Q: The target is a DUF4442 domain-containing protein, with this sequence: MSQLNFISRSLAPLQALPSFLRTRAQSVLFQRMVPFTGTAGIQFDEVSSDRVALRLANGRRVRNHIGGVHAAAAGLLAETATGFVVAVNLPDDKLPLLRSMKIDYKRRAQGGLRAVATLTPEQRQSFLDQPKGDVAVAVTVTDESGASPMECEFVWAWVTKGV

The starting nanobody, numbered sequentially along its chain, is: QVQLQESGGGLVQAGGSLRLSCTASGRIYGLVFDGWFRQAPGKEREFVATVIYYPRATDYADSVKGRFTISRDNAKNTVYLQMNSLKPEDTAVYYCAAVALSDRNTGHFKVYWGQGTQVTVSS

Modelled complex:
Amino acid sequence: MSQLNFISRSLAPLQALPSFLRTRAQSVLFQRMVPFTGTAGIQFDEVSSDRVALRLANGRRVRNHIGGVHAAAAGLLAETATGFVVAVNLPDDKLPLLRSMKIDYKRRAQGGLRAVATLTPEQRQSFLDQPKGDVAVAVTVTDESGASPMECEFVWAWVTKGV
Amino acid sequence: QVQLQESGGGLVQAGGSLRLSCTASGRIYGLVFDGWFRQAPGKEREFVATVIYYPRATDYADSVKGRFTISRDNAKNTVYLQMNSLKPEDTAVYYCAAVALSDRNTGHFKVYWGQGTQVTVSS
């Protein structure tokens, strides 16, 4: 598990740190891999083998014309959470690819956002067992009121590299 | 290979000051933070202070806020902990730590620890 792939090997040494330093280092690692998430200011709250929690402040860089989090930034947050929980579980010879995303925006978000993405044990095992496939990744996005301003469905595929 | 070496520890009376230094040898790639931790006899190692580099920020344990200051001299590849208004409960072995890449291109993040320096505050 802890040495499954490059991401897991990079995260394993950080477990010895106090949680606030660990999450800051995890955010820096991710921003180096995906610079767009650094531009948006996405920060890690939690990373485990089956769960990724990210947050996004309603800062100037992501603010829309009416003072809330821009719809595209909210989409990036959920895409990032779902993509990372898949990527953390894929062997080094497999590549994650976003197949589709569907987002229904239900109400205006209050403040910043938090996305939580999870995988079942069966989904995680399929990454090991199959050279290609796809998975609908469970994700919940909440705002500072505790409500969910959007409903979303993210489907991630994986393929074996070099084919 | 990065190696960290602490210096500046010693014996000081309560109310006094000390300045700890942590010098890194070797090239550092992908530095995320420098930090100071301490361990008193019979206790677990605890966080003291950090400087984080992306975005740049400092943070301190509540027990040392207002008394301790962390800083870095990039030219000397050295991190400092200025400790003022020292108390007997600050007595501990102080360790510096850094999180950085193991090498430039293909490395993983590692936590590097120094060997520790003793600080003793007499009442």

A: Every structure and binding outcome here comes from computation, not from experiment.

Q: What does P55D/V111M, in CDR2 and CDR3, do to the starting design?

A: It comes out behind in the prediction. Binder P55 only grazes target R24, while V111 rests against target L17. The variant has no reliable pose, so its contacts are unknown, and neither mutation can be blamed alone. The starting design remains the reference.

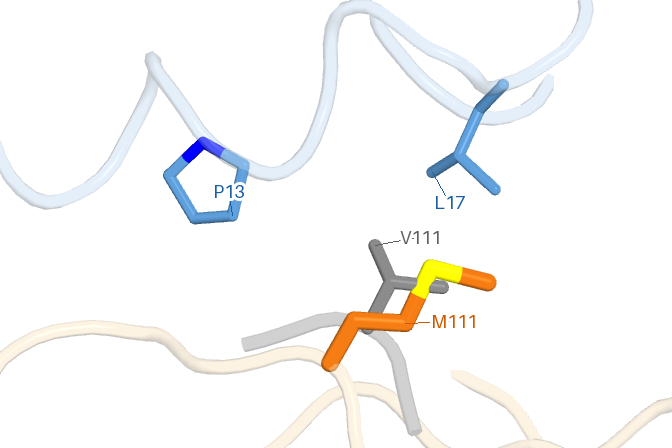
V111M near target P13 and L17, with the old side chain gray, the new one orange and target residues blue. These views use one predicted model apiece and draw its polar contacts as dashes; some don't hold up in repeat predictions, and the text doesn't count them.

Q: How does Y54K, in CDR2, fare?

A: Predicted binding is about the same. The tyrosine brushes target R24, V28 and Q31, and the lysine brushes only R24. Such light contacts probably contribute little, and the reference keeps Y54.

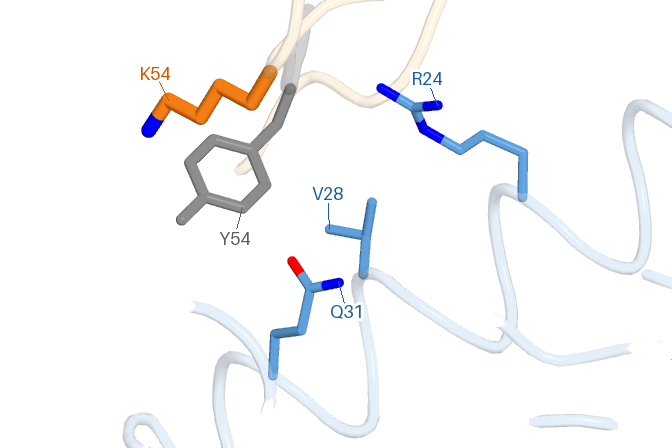
Y54K with target R24, V28 and Q31.

Q: What about F33I/V99I, in CDR1 and CDR3?

A: The pair is predicted to weaken binding greatly. In the reference, F33 lies against target L17 and L21, and V99 against L14 and L17. The variant cannot be placed with confidence. Both new side chains are still hydrophobic, so shape may matter on this leucine patch.

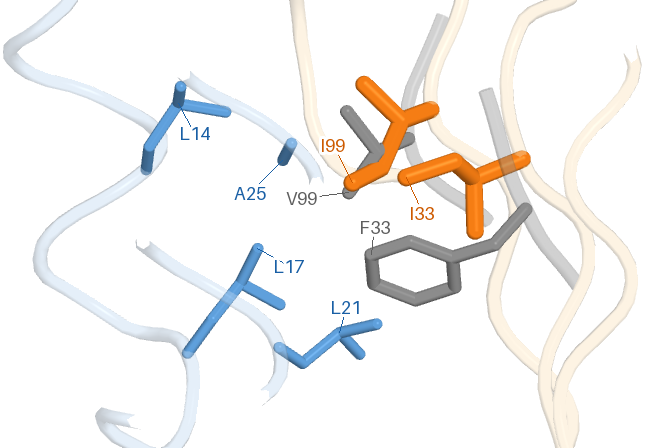
F33I/V99I with target L14, L17, L21 and A25.

Q: And Y54H/P55W, both in CDR2?

A: This variant falls behind the reference in the prediction. Both original residues sit at the rim, just reaching target R24, and no dependable pose emerges once they change. Both variants that replace P55 do worse, so the proline may help shape the loop, though neither changes it alone.

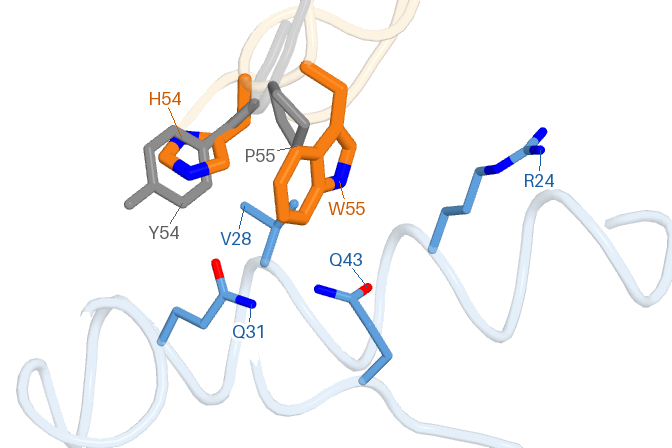
Y54H/P55W with target R24, V28, Q31 and Q43.

Q: What happens with F33Y?

A: It is predicted to weaken binding. The phenylalanine's contacts with target L17 and L21 give way to an uncertain pose. Tyrosine adds only a hydroxyl, which suggests that a polar tip is poorly accommodated beside these leucines.

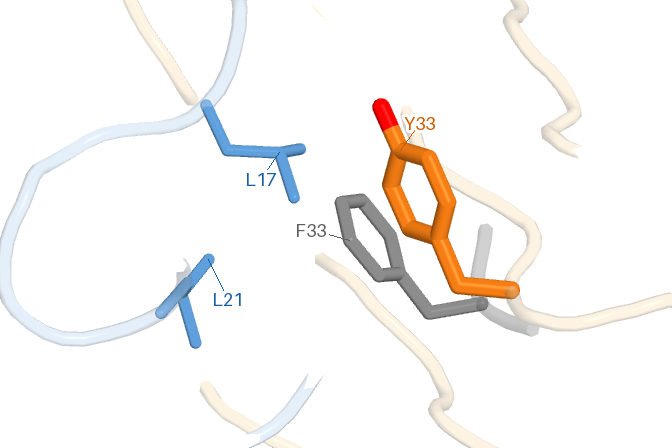
F33Y with target L17 and L21.

Q: How does I52Y, in CDR2, compare?

A: It comes out ahead in the prediction and becomes the reference. Like the isoleucine, the tyrosine packs against target L21 and R24. Elsewhere, binder V32 gains contact with R24, and F33 loses L17. A broad ring with a polar tip plausibly suits a spot where a leucine meets an arginine.

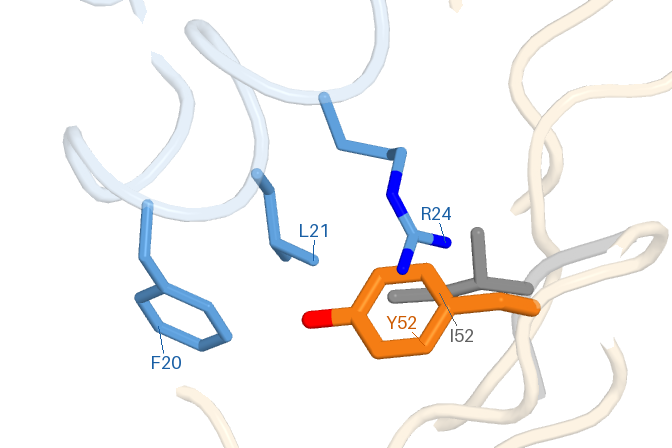
I52Y with target F20, L21 and R24.

Q: What does Y52F/G107A, in CDR2 and CDR3, do from there?

A: The prediction puts it behind. F52 keeps target L21 and R24 and adds A25, while A107 settles against target F6, which the glycine only skims. Binder F33 shifts from L21 to L17 and A25, V111 reaches target P13, and V32 loses R24. The missing hydroxyl may alter the seating, but the two mutations are not separated.

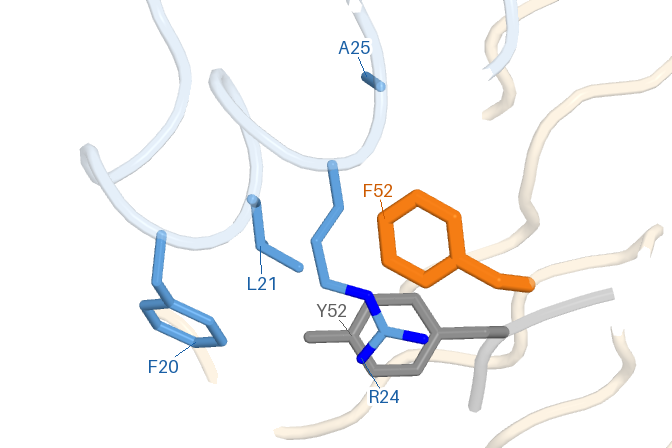
Y52F with target F20, L21, R24 and A25.

Q: And Y52D/F109W, in the same loops?

A: Predicted binding is far weaker. In the reference, Y52 covers target L21 and R24, and F109 nestles among target L14, A25, V28 and L29. The variant yields no trustworthy pose. Aspartate gives up the ring's packing surface and tryptophan may be too bulky, so either could be responsible.

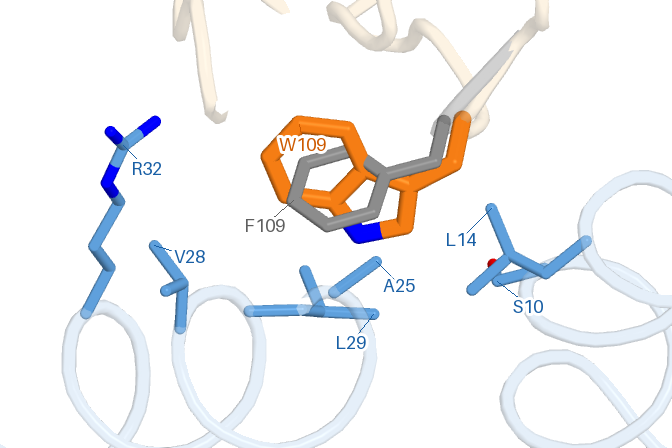
F109W with target S10, L14, A25, V28, L29 and R32.

Q: What about V99L, in CDR3?

A: It comes out behind in the prediction. The valine now only lightly touches target L14, L17 and A25, whereas leucine packs against L14. The backbone of binder L31 gains a hydrogen bond to target R32, but V32 loses R24 and A25, and F33 trades L21 for L17 and A25. The longer side chain seems to disturb its neighbors' fit.

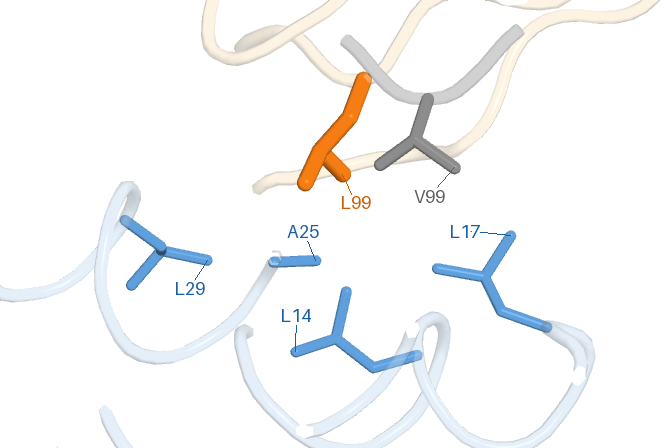
V99L with target L14, L17, A25 and L29.

Q: How does R104K, also in CDR3, fare?

A: The prediction shows no real change, so R104 stays. The arginine just reaches target R32, the lysine makes no lasting contact, and binder H108 loses target R9. The swap keeps the positive charge at what appears to be a peripheral position.

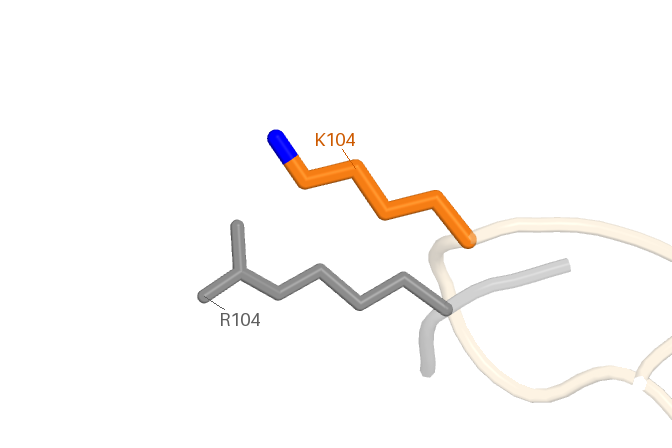
R104K, with no target residue close enough to be drawn.

Q: What happens with V99R/L101S, in that loop?

A: Together they are predicted to weaken binding sharply. V99 sits by target L14, L17 and A25, and L101 leans on target R32. With no reliable pose for the variant, the likely reasons are a large charged group among leucines, the loss of L101's packing, or both.

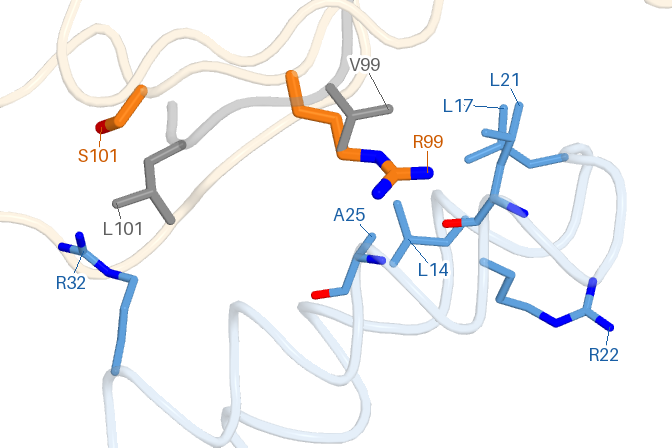
V99R/L101S laid onto the earlier design's pose, with target L14, L17, L21, R22, A25 and R32.

Q: And F33I by itself?

A: It lands far behind in the prediction. F33 rests on target L21 in this reference, and the isoleucine variant has no well-defined pose. Here the loss belongs to one mutation. Taken with F33Y, it suggests that the position needs a flat, wholly nonpolar ring.

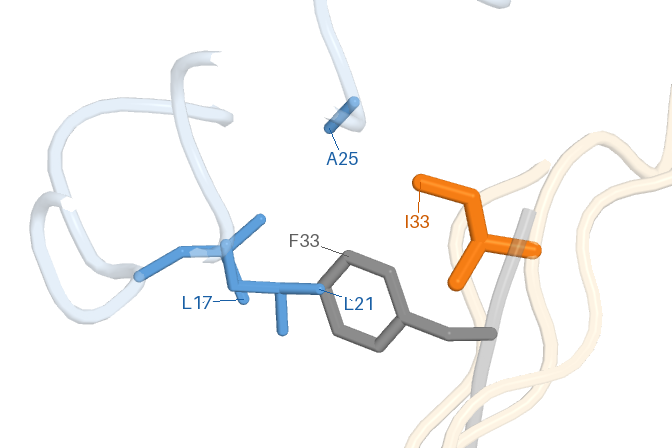
F33I with target L17, L21 and A25.

Q: What does T106N/G107A do in CDR3?

A: It comes out about level in the prediction and is not kept. Both original residues skim target F6; afterward, N106 has no steady contact and A107 packs against F6. That G107A is tolerated here points toward Y52F as the cause of the earlier Y52F/G107A loss, without proving it.

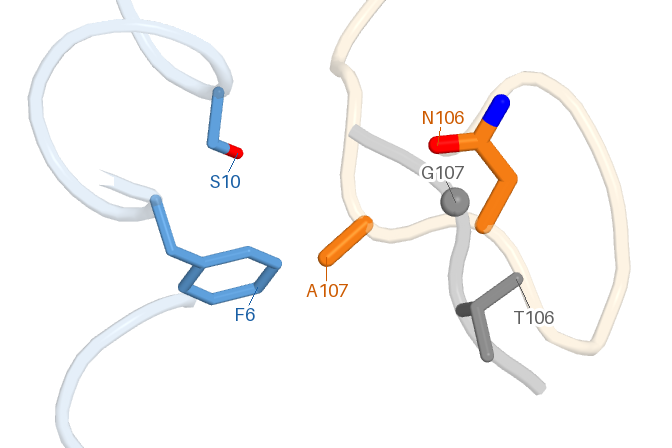
T106N/G107A with target F6 and S10.

Q: How does T50S, in CDR2, compare?

A: It is predicted to weaken binding. Threonine packs against target L21, which serine hardly reaches. Binder F33 and V99 pick up target L17, while V32 loses R24 and H108 loses R9. The threonine's methyl group probably fills useful space against L21.

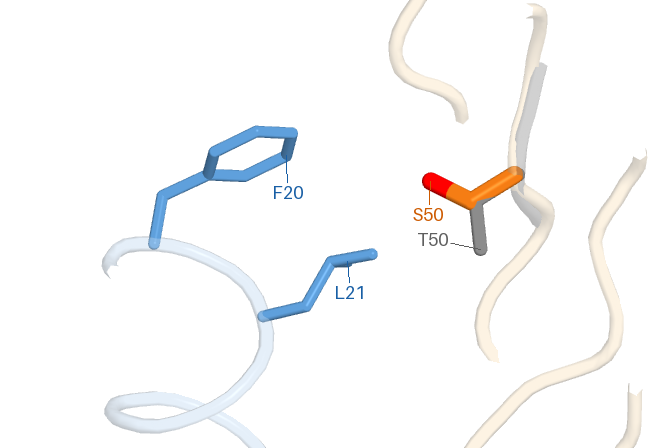
T50S with target F20 and L21.

Q: What about F33L/H108F, in CDR1 and CDR3?

A: This variant trails by a wide margin in the prediction. In the reference, F33 contacts target L21, and H108 lies against target F6, R9 and S10, hydrogen bonding to S10. The variant's pose is unresolved. It removes both the ring at 33 and the polar atoms at 108, and their effects cannot be told apart.

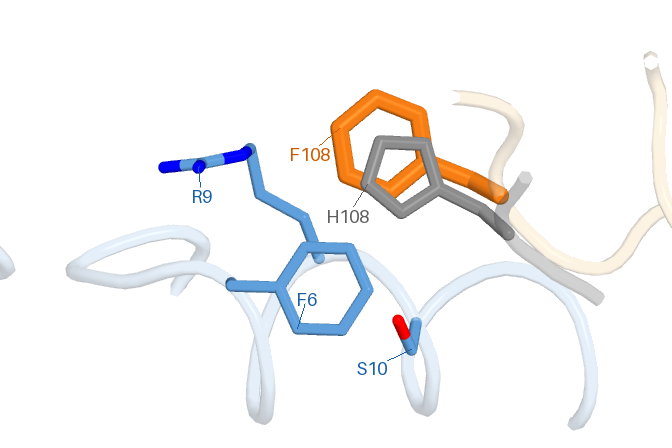
H108F with target F6, R9 and S10.

Q: And N105P/V111M, both in CDR3?

A: The pair is predicted to strengthen binding greatly and becomes the reference. Position 105 has no steady target contact before or after, and M111 packs against target L17 as the valine does. Binder F33 and V99 also gain L17, and L101 gains target V28, while V32 loses R24 and A25 and H108 loses F6.

Proline may stiffen the loop, and flexible methionine may fit better around L17. Neither earns the credit alone, especially as V111M also appears in the weaker P55D/V111M variant.

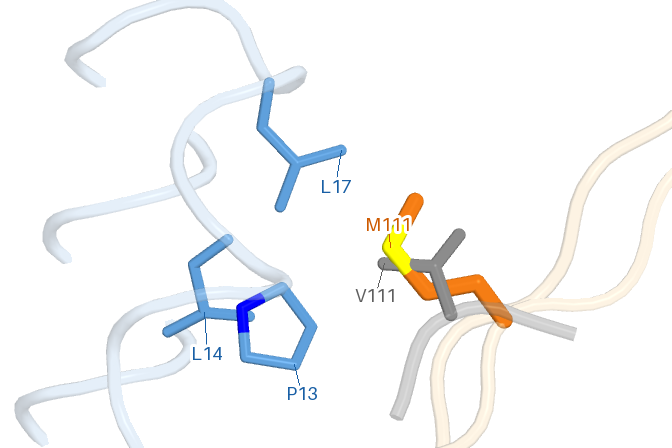
V111M with target P13, L14 and L17.

Q: What does F109Y do from there?

A: It comes out far behind in the prediction. The tyrosine keeps the phenylalanine's contacts with target L14, A25 and L29, adds S10, and hydrogen bonds to the backbone of A25. Binder V99 loses L17. The contacts alone do not explain so large a drop, but burying a hydroxyl in this nonpolar site may cost more than the bond returns.

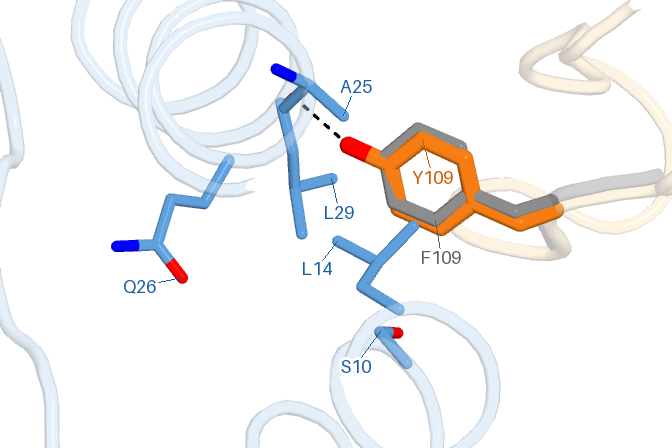
F109Y with target S10, L14, A25, Q26 and L29.

Q: How does T106N/H108F fare?

A: Predicted binding is much weaker. Position 106 grazes target F6 either way. H108 has no steady contact in this reference, whereas F108 packs against target F6, S10, L29 and M33. Binder F37 gains L17, F109 gains L11, and V99 moves from L17 to L14, but the G107 backbone loses its hydrogen bond to S10.

The new ring may pull the loop out of place. Both variants containing H108F fare badly, though it is never tested alone.

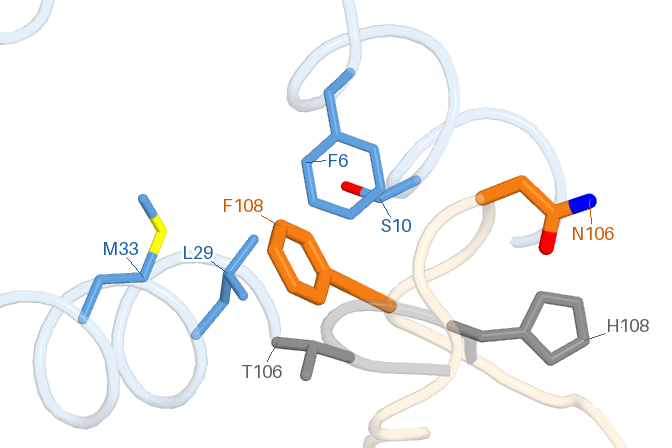
T106N/H108F with target F6, S10, L29 and M33.

Q: Which design is best overall?

A: The one carrying I52Y/N105P/V111M, which has a confidently modelled interface and comes out far ahead of the start in the prediction.

Its sequence is: QVQLQESGGGLVQAGGSLRLSCTASGRIYGLVFDGWFRQAPGKEREFVATVYYYPRATDYADSVKGRFTISRDNAKNTVYLQMNSLKPEDTAVYYCAAVALSDRPTGHFKMYWGQGTQVTVSS

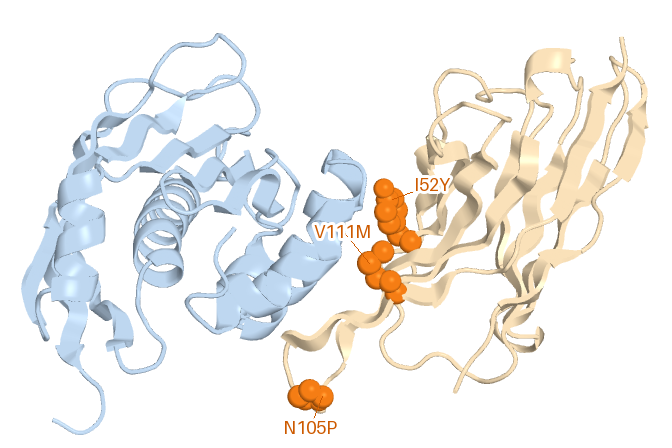
The final complex, with the target pale blue, the binder pale orange and the side chains that differ from the start as orange spheres.

Q: What does this target want from a binder?

A: The predictions favor closely fitted nonpolar side chains over its leucine-rich helices and the loop holding L17 and P18. Binder F33 covers target L17 and L21, and F109 covers L14, A25 and L29; both positions favor phenylalanine. Around target L21, the preferred residues are threonine at 50 and tyrosine at 52, which also meets R24. Target L17 takes a compact valine at 99 and methionine at 111, the latter favored together with proline at 105.

Framework F37 and F47, never varied, cover target P18, F20 and L21. Binder D59 also contacts F20, and L101 spans V28, L29 and R32. Polar links complete the modelled interface: a salt bridge from binder D103 to target R32, and a hydrogen bond from the G107 backbone to target S10.

The predictions argue against a hydroxyl on the ring at 33 or 109, losing the ring at 33, lengthening 99 and trimming 50. Paired mutations also urge caution about replacing P55 or placing phenylalanine at 108, while 54 and 104 tolerate lysine. Extra contacts alone are a poor guide, since several variants gain them and still lose predicted binding.